Nanobody variants against the protein Q6MZZ7

The starting design is a 126-residue nanobody that meets its target, the protein with UniProt accession Q6MZZ7, through all three CDR loops.

Target: TFKDETFPAADSSIGQKLLQEKRLSNVIWKRPQDLPGGPPHFILDDISRFDIQQGGAADCWFLAALGSLTQNPQYRQKILMVQSFSHQYAGIFRFRFWQCGQWVEVVIDDRLPVQGDKCLFVRPRHQNQEFWPCLLEKAYAKLLGSYSDLHYGFLEDALVDLTGGVITNIHLHSSPVDLVKAVKTATKAGSLITCATPSGPTDTAQAMENGLVSLHAYTVTGAEQIQYRRGWEEIISLWNPWGWGEAEWRGRWSDGSQEWEETCDPRKSQLHKKREDGEFWMSCQDFQQKFIAMFICSEI

Starting design: QVQLVESGGGLVQPGGSLRLSCAASGFTSYPFRTYTLGWFRQAPGQGLEAVAAITHSGGKTAYADSVKGRFTISRDNSKNTLYLQMNSLRAEDTAVYYCAAHPGFGSSYTDMYNYWGQGTLVTVSS

Modelled complex:
Amino acid sequence: TFKDETFPAADSSIGQKLLQEKRLSNVIWKRPQDLPGGPPHFILDDISRFDIQQGGAADCWFLAALGSLTQNPQYRQKILMVQSFSHQYAGIFRFRFWQCGQWVEVVIDDRLPVQGDKCLFVRPRHQNQEFWPCLLEKAYAKLLGSYSDLHYGFLEDALVDLTGGVITNIHLHSSPVDLVKAVKTATKAGSLITCATPSGPTDTAQAMENGLVSLHAYTVTGAEQIQYRRGWEEIISLWNPWGWGEAEWRGRWSDGSQEWEETCDPRKSQLHKKREDGEFWMSCQDFQQKFIAMFICSEI
Amino acid sequence: QVQLVESGGGLVQPGGSLRLSCAASGFTSYPFRTYTLGWFRQAPGQGLEAVAAITHSGGKTAYADSVKGRFTISRDNSKNTLYLQMNSLRAEDTAVYYCAAHPGFGSSYTDMYNYWGQGTLVTVSS
Repeated sequence: TFKDETFPAADSSIGQKLLQEKRLSNVIWKRPQDLPGGPPHFILDDISRFDIQQGGAADCWFLAALGSLTQNPQYRQKILMVQSFSHQYAGIFRFRFWQCGQWVEVVIDDRLPVQGDKCLFVRPRHQNQEFWPCLLEKAYAKLLGSYSDLHYGFLEDALVDLTGGVITNIHLHSSPVDLVKAVKTATKAGSLITCATPSGPTDTAQAMENGLVSLHAYTVTGAEQIQYRRGWEEIISLWNPWGWGEAEWRGRWSDGSQEWEETCDPRKSQLHKKREDGEFWMSCQDFQQKFIAMFICSEI
Repeated sequence: QVQLVESGGGLVQPGGSLRLSCAASGFTSYPFRTYTLGWFRQAPGQGLEAVAAITHSGGKTAYADSVKGRFTISRDNSKNTLYLQMNSLRAEDTAVYYCAAHPGFGSSYTDMYNYWGQGTLVTVSS
């Protein structure tokens, strides 16, 4: 099986920032078939943002962009290509990123850094053994230099690196914006949409009492006008690349909130899916107060 | 409130070097180490141009193509200070240079920066 000499299964590929911060030494690297859980898959069933679960790297800016990308079939196919652990498998995986005006192919071996039987960074779904997100994160780490180089990047860089598109940036506290129209228009166009919370009390992302995470990037997954009492409210849906429910909004329109109990909107069951998967709704008013930036990345 | 004060500007000959500093103070809501920082410039009769940006941890930097390889942005979180080392200066680098801060994550666009210094003039002339 292939061994990548340019991004080896060694501490140099992880980088000093994460080695020191996580107090790691002599990290073990394993191919997916050497992990417990049965035969590995590159893609199992469908590609979904829920296949992504952020691990030990501080790369929510990249994973949020990736979460949005899973909704665009052309970019998914461009980035992920057709690859497997079975057909002509040699331990080689390939991905494409937009760099300096052109698509660049990044080749990796499938040795992933692990602690025990668990991936150290992005984690495969616990029962599916689906590895495309782990391998894509490794490829992006190779592109940037190391896993440590994924540490808190610029939001626009991930969006451009995945699409080659044009950024529209919105400072949510400085300009009025019709959020529902903007999100619906961008979604219909296949654009990627991410957003970010402002700084918090430390230089790392931290869960706050309201359920949001400070200094953190989210995927914008939808926006709607919803019937509420004798009027309408505007709501926006977000996905946290941490991938678990403890880091979900706890205010108005959150999972299990009074607003969902009281709405008579016929789309209620379609919109409100109670899962601990990092996806949640909030009012657009709260969104504009609690978030500071939204980015829309469009073709051409 | 957050205040940014640039220093180190002046007159320099082409090919020379200059180091700009930006002293930051007034951080009551969020510590300096949580801010994204940038240098911007405005030449006479021109719009504002992004020069360089640096993430809160210092782990990522971005540069305009016109300065790449000649300018280096850095920060010292223990001194609440942002720096711009400018080497191989050219006449077209003549501008007022501004430091700016964004209480948030990962952007180099001017519209995202909340706090701005008053600027320091850099003149590159024979």

Numbering is sequential along each chain. CDR1 lies along the target loop from Ser199 to Asp203, and CDR2 gathers around target Phe154. In CDR3, Phe105 nestles among target residues including Trp61, Tyr152 and Leu215, while Tyr109 and Met112 rest on target strands. Every structure and binding change here is a computed prediction, unconfirmed by measurement. Each trial makes replacements in the template, the best binder so far.

Q: Lys60 in CDR2 touches target Asp149 and Phe154 and hydrogen-bonds to the Asp149 backbone. In what direction, if any, would K60Q move predicted binding?

A: Sharply downward. The variant cannot be placed reliably, so its contacts are unknown. Glutamine may lack the reach or positive charge this position needs.

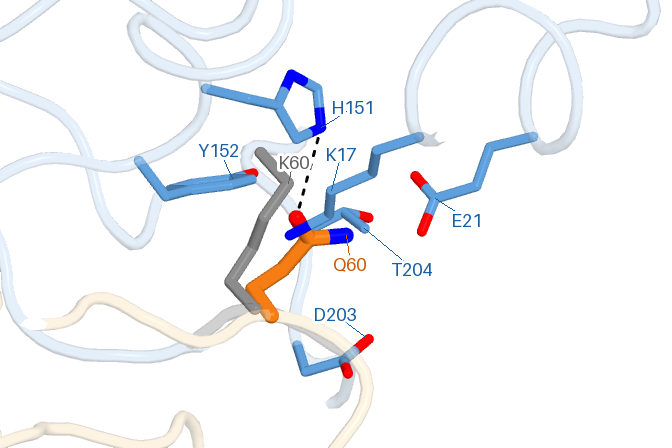
K60Q (old side chain gray, new orange, target blue), with the old binder laid onto the new pose, near target Lys17, His151, Tyr152 and Asp203. Dashes in these pictures mark polar contacts in a single prediction; the text goes by what most predictions agree on, which may be fewer bonds.

Q: If K60V replaces the same lysine, does predicted binding go down?

A: Yes, it drops steeply, again without a dependable pose. Valine is also uncharged and is shorter still, which fits the same explanation.

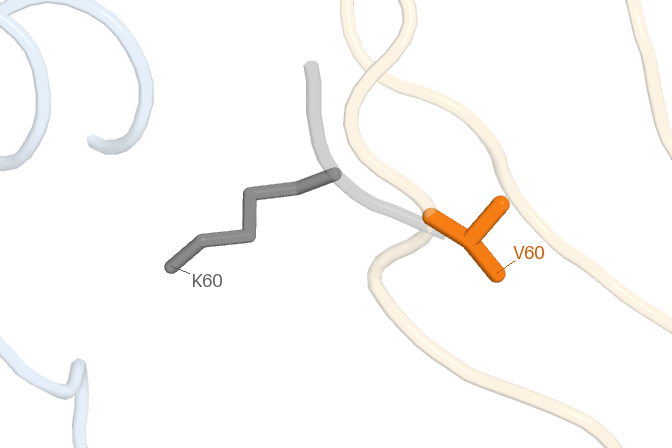
K60V, with the old binder laid onto the new pose.

Q: Does K60R, at the same site beside target Asp149 and Phe154, enhance predicted binding?

A: Yes, greatly, and it becomes the template. Arg60 keeps the bond to target Asp149, touches target Leu144, Gly153 and Phe154, and adds a salt bridge to target Asp157. A longer cation probably reaches that acid more easily.

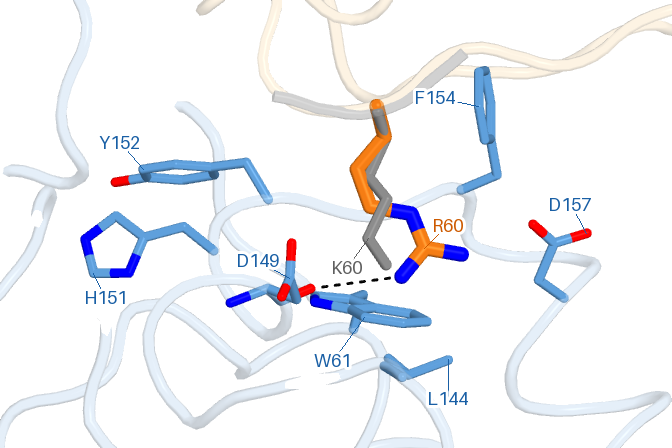
K60R among target Leu144, Asp149, Phe154 and Asp157.

Q: In CDR2, Thr55 touches target Gly153 and Phe154, and His56 lies against target Tyr152, Asp203 and Leu215, bonding to the Asp203 backbone. Ser108 in CDR3 hydrogen-bonds to target Glu156. Which way, if any, would T55Y, H56K and S108V together move predicted binding?

A: Far downward, with no trustworthy placement. Crowding or lost hydrogen bonds could be responsible, but no replacement can be singled out.

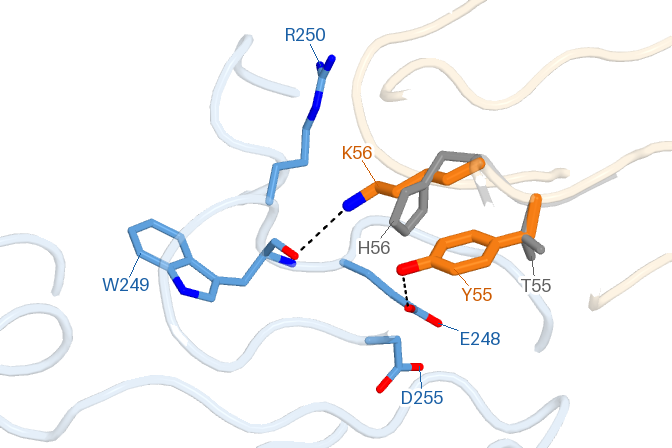
H56K and T55Y, with the old binder overlaid on the new pose, near target Glu248, Trp249, Arg250 and Asp255.

Q: Ala62 in CDR2 touches target Phe154. In CDR3, Phe105 occupies the pocket by target Trp61, and Tyr109 covers target Glu156, Ile167, Asn169 and Phe295. With A62W, F105W and Y109N, does predicted binding go down?

A: Yes, severely, and the pose is uncertain. An overfilled pocket or the loss of tyrosine's broad surface is plausible, though the effects cannot be separated.

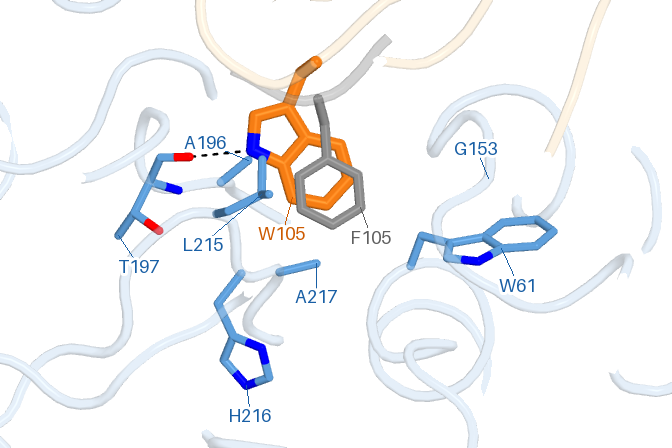
F105W among target Trp61, Ala196, Leu215 and His216.

Q: Tyr30 in CDR1 rests on target Ser199 and Gly200, Ile54 in CDR2 grazes target Phe154, and binder Ser108 bonds to target Glu156. Does the Y30S, I54Y and S108K variant enhance predicted binding?

A: No, it reduces it, and the binder shifts. Ser30 bonds to the target Asp203 backbone, Tyr54 finds no lasting contact, and Lys108 keeps only its backbone bond to target Glu156. Binder Thr34 loses its bonds to target Ser199, and binder Arg33 nears the like-charged target Lys17. Disturbing CDR1 may account for the decline.

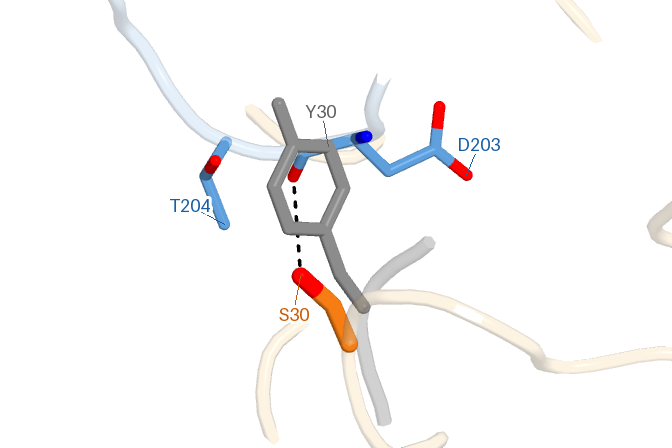
Y30S, with the old binder overlaid on the new pose, beside target Asp203 and Thr204.

Q: Binder Ala62 touches target Phe154, while Ser108 and Asn114 in CDR3 hydrogen-bond to target Glu156 and His171, respectively. In what direction, if any, would A62Y, S108T and N114D move predicted binding?

A: Strongly upward, and all three enter the template. Each keeps its partner, and Asp114 now also presses against target His171. An aromatic ring may suit phenylalanine, and a carboxylate may suit histidine, but the gain belongs to the set.

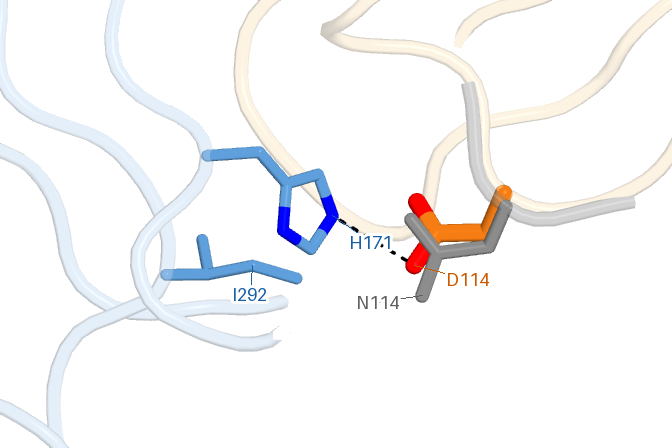
N114D beside target His171 and Ile292.

Q: Binder Tyr62 lies against target Phe154, and Asp111 in CDR3 brushes target Asn169, His171 and Ser174. If Y62A and D111H are introduced, does predicted binding go down?

A: Yes, it falls a long way, leaving no reliable pose. Earlier templates sit on the target with Ala62, which casts suspicion on His111 without isolating it.

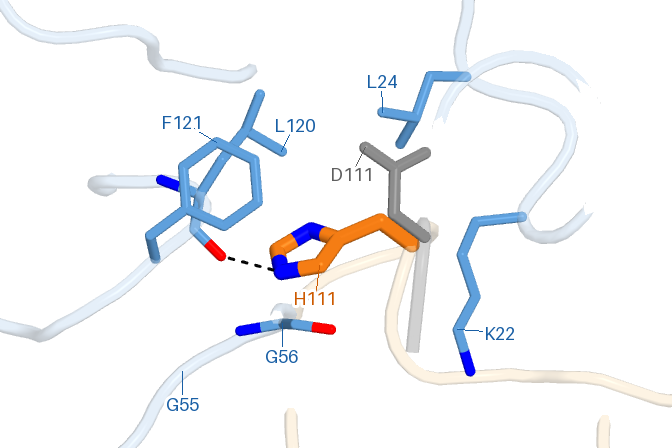
D111H, with the old binder overlaid on the new pose, near target Lys22, Leu24, Leu120 and Phe121.

Q: Gly58 in CDR2 has no consistent target contact, while binder Tyr62 and Asp114 meet target Phe154 and His171. Does the G58L, Y62A and D114N variant enhance predicted binding?

A: No, it weakens it. Leu58 reaches target Leu144, Ala62 still touches target Phe154, and Asn114 bonds to target Ser199 instead. The pose shifts, drawing binder Tyr30 and Pro31 off their usual partners. This fits a contribution from Tyr62 or Asp114, although Leu58 could also be responsible.

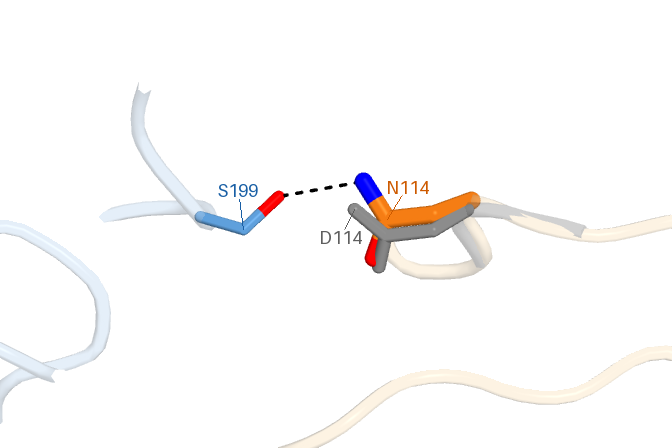
D114N, with the old binder overlaid on the new pose, beside target Ser199.

Q: Ser107 in CDR3 only skims target Phe154, Glu156 and Phe295. Which way, if any, would S107D move predicted binding?

A: Steeply downward. The binder adopts a different pose, where Asp107 touches target Trp244 and forms a salt bridge with target Lys118. Repulsion from target Glu156 probably disfavors the original placement.

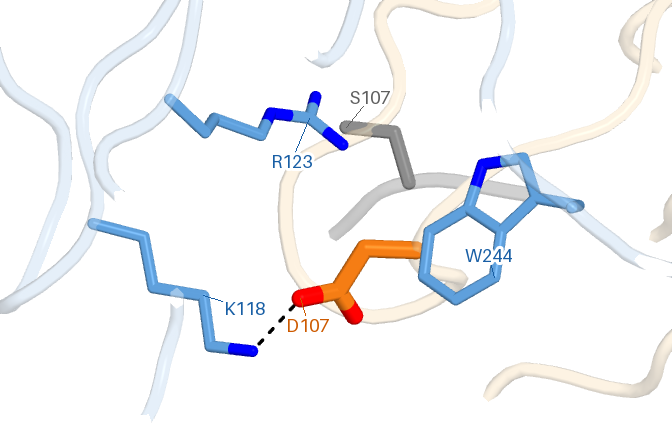
S107D, with the old binder overlaid on the new pose, near target Lys118, Arg123 and Trp244.

Q: Gly106 in CDR3 sits lightly against the target stretch from Gly153 to Glu156. With G106V, does predicted binding go down?

A: Yes, by a wide margin. Val106 contacts target Leu155 and Phe295, but binder Arg60 loses its salt bridge and binder Ala53 leaves target Phe154. Making room for a branched side chain seems to cost more than the new contacts repay.

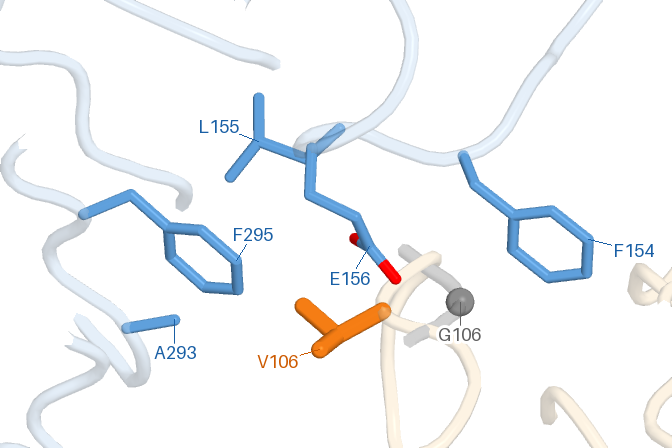
G106V among target Phe154, Leu155, Glu156 and Phe295.

Q: Binder Ser107 remains at the edge of target Phe154, Glu156 and Phe295. Does S107N enhance predicted binding?

A: Yes, it does, and it joins the template. Asn107 makes the same faint contacts, so these do not explain the gain. Nearby, binder Gly106 gains a backbone bond with target Leu155, and binder Thr108 meets target Phe154. The neutral amide may settle the loop without the repulsion expected of aspartate.

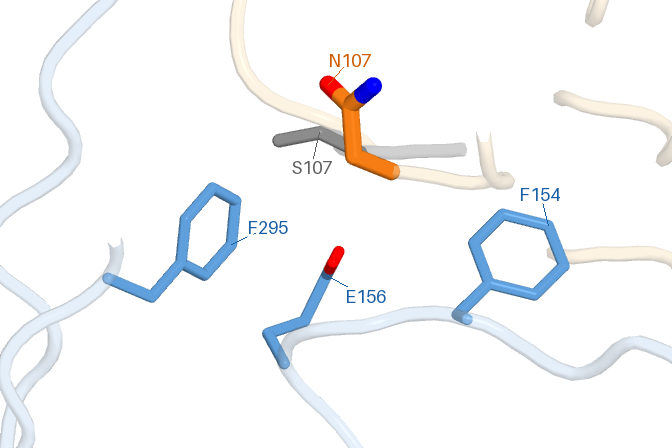
S107N beside target Phe154, Glu156 and Phe295.

Q: Binder Thr108 touches target Phe154 and bonds to target Glu156 through backbone and side chain. In what direction, if any, would T108K move predicted binding?

A: It stays about level, and the template keeps threonine. Lys108 retains the backbone bond and trades the side-chain bond for a salt bridge to target Asp157, while binder Arg60 loses touch with target Phe154. The gains and losses may cancel.

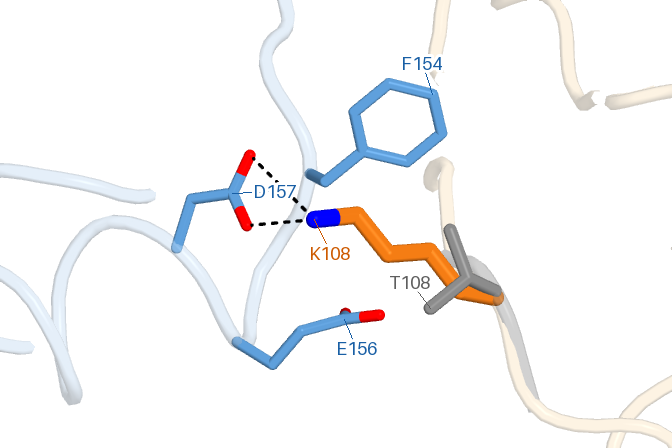
T108K beside target Phe154, Glu156 and Asp157.

Q: Pro103 in CDR3 bonds through its backbone to target Ser199 and leans on target Ile292. If P103T is introduced, does predicted binding go down?

A: Yes, it drops. Thr103 keeps the backbone-to-backbone bond but loses the other contacts, and binder Tyr30 slips off target Ser199. Proline's ring probably supplies both nonpolar surface and a useful loop shape.

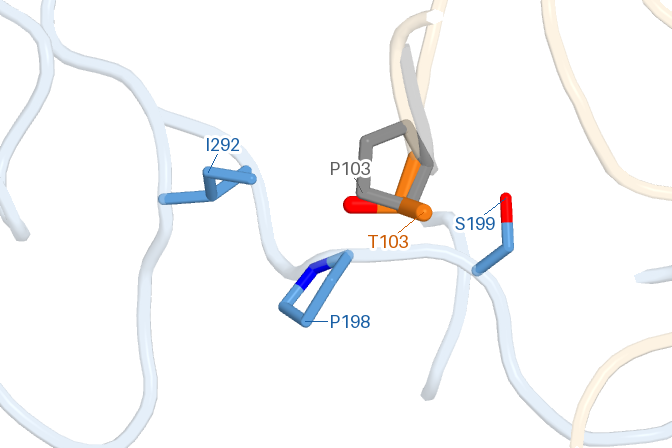
P103T beside target Pro198, Ser199 and Ile292.

The best design overall carries K60R, A62Y, S107N, S108T and N114D. It is predicted to bind far better than the start, with a confidently modelled interface.

Final design: QVQLVESGGGLVQPGGSLRLSCAASGFTSYPFRTYTLGWFRQAPGQGLEAVAAITHSGGRTYYADSVKGRFTISRDNSKNTLYLQMNSLRAEDTAVYYCAAHPGFGNTYTDMYDYWGQGTLVTVSS

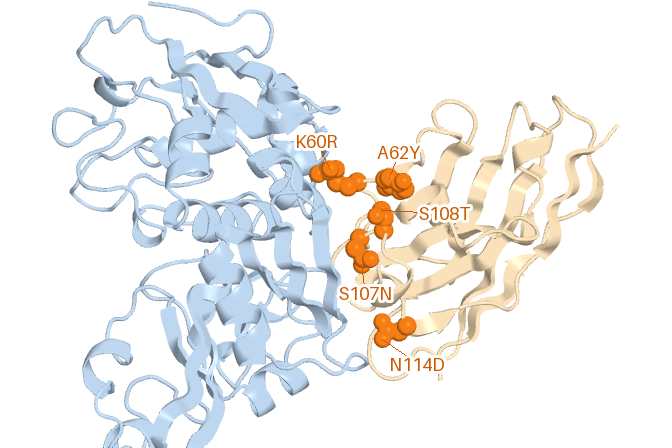
The final complex, with the target pale blue, the binder pale orange and side chains that differ from the start as orange spheres.

The predictions favor a long cation at binder position 60, with arginine reaching target Asp157. In CDR3 they favor proline at 103, glycine at 106 and neutral asparagine at 107. Position 108 accepts threonine or lysine, both preserving the backbone bond to target Glu156. Aromatic Tyr62 against target Phe154 and acidic Asp114 against target His171 are favored as a group with Thr108.

The rings of binder Tyr30, His56, Phe105 and Tyr109 also carry the modelled interface and seem worth keeping, although they are replaced only in combinations. The predictions argue against shorter, uncharged residues at 60, branched bulk at 106, negative charge at 107, and changes that pull CDR1 away from target Ser199.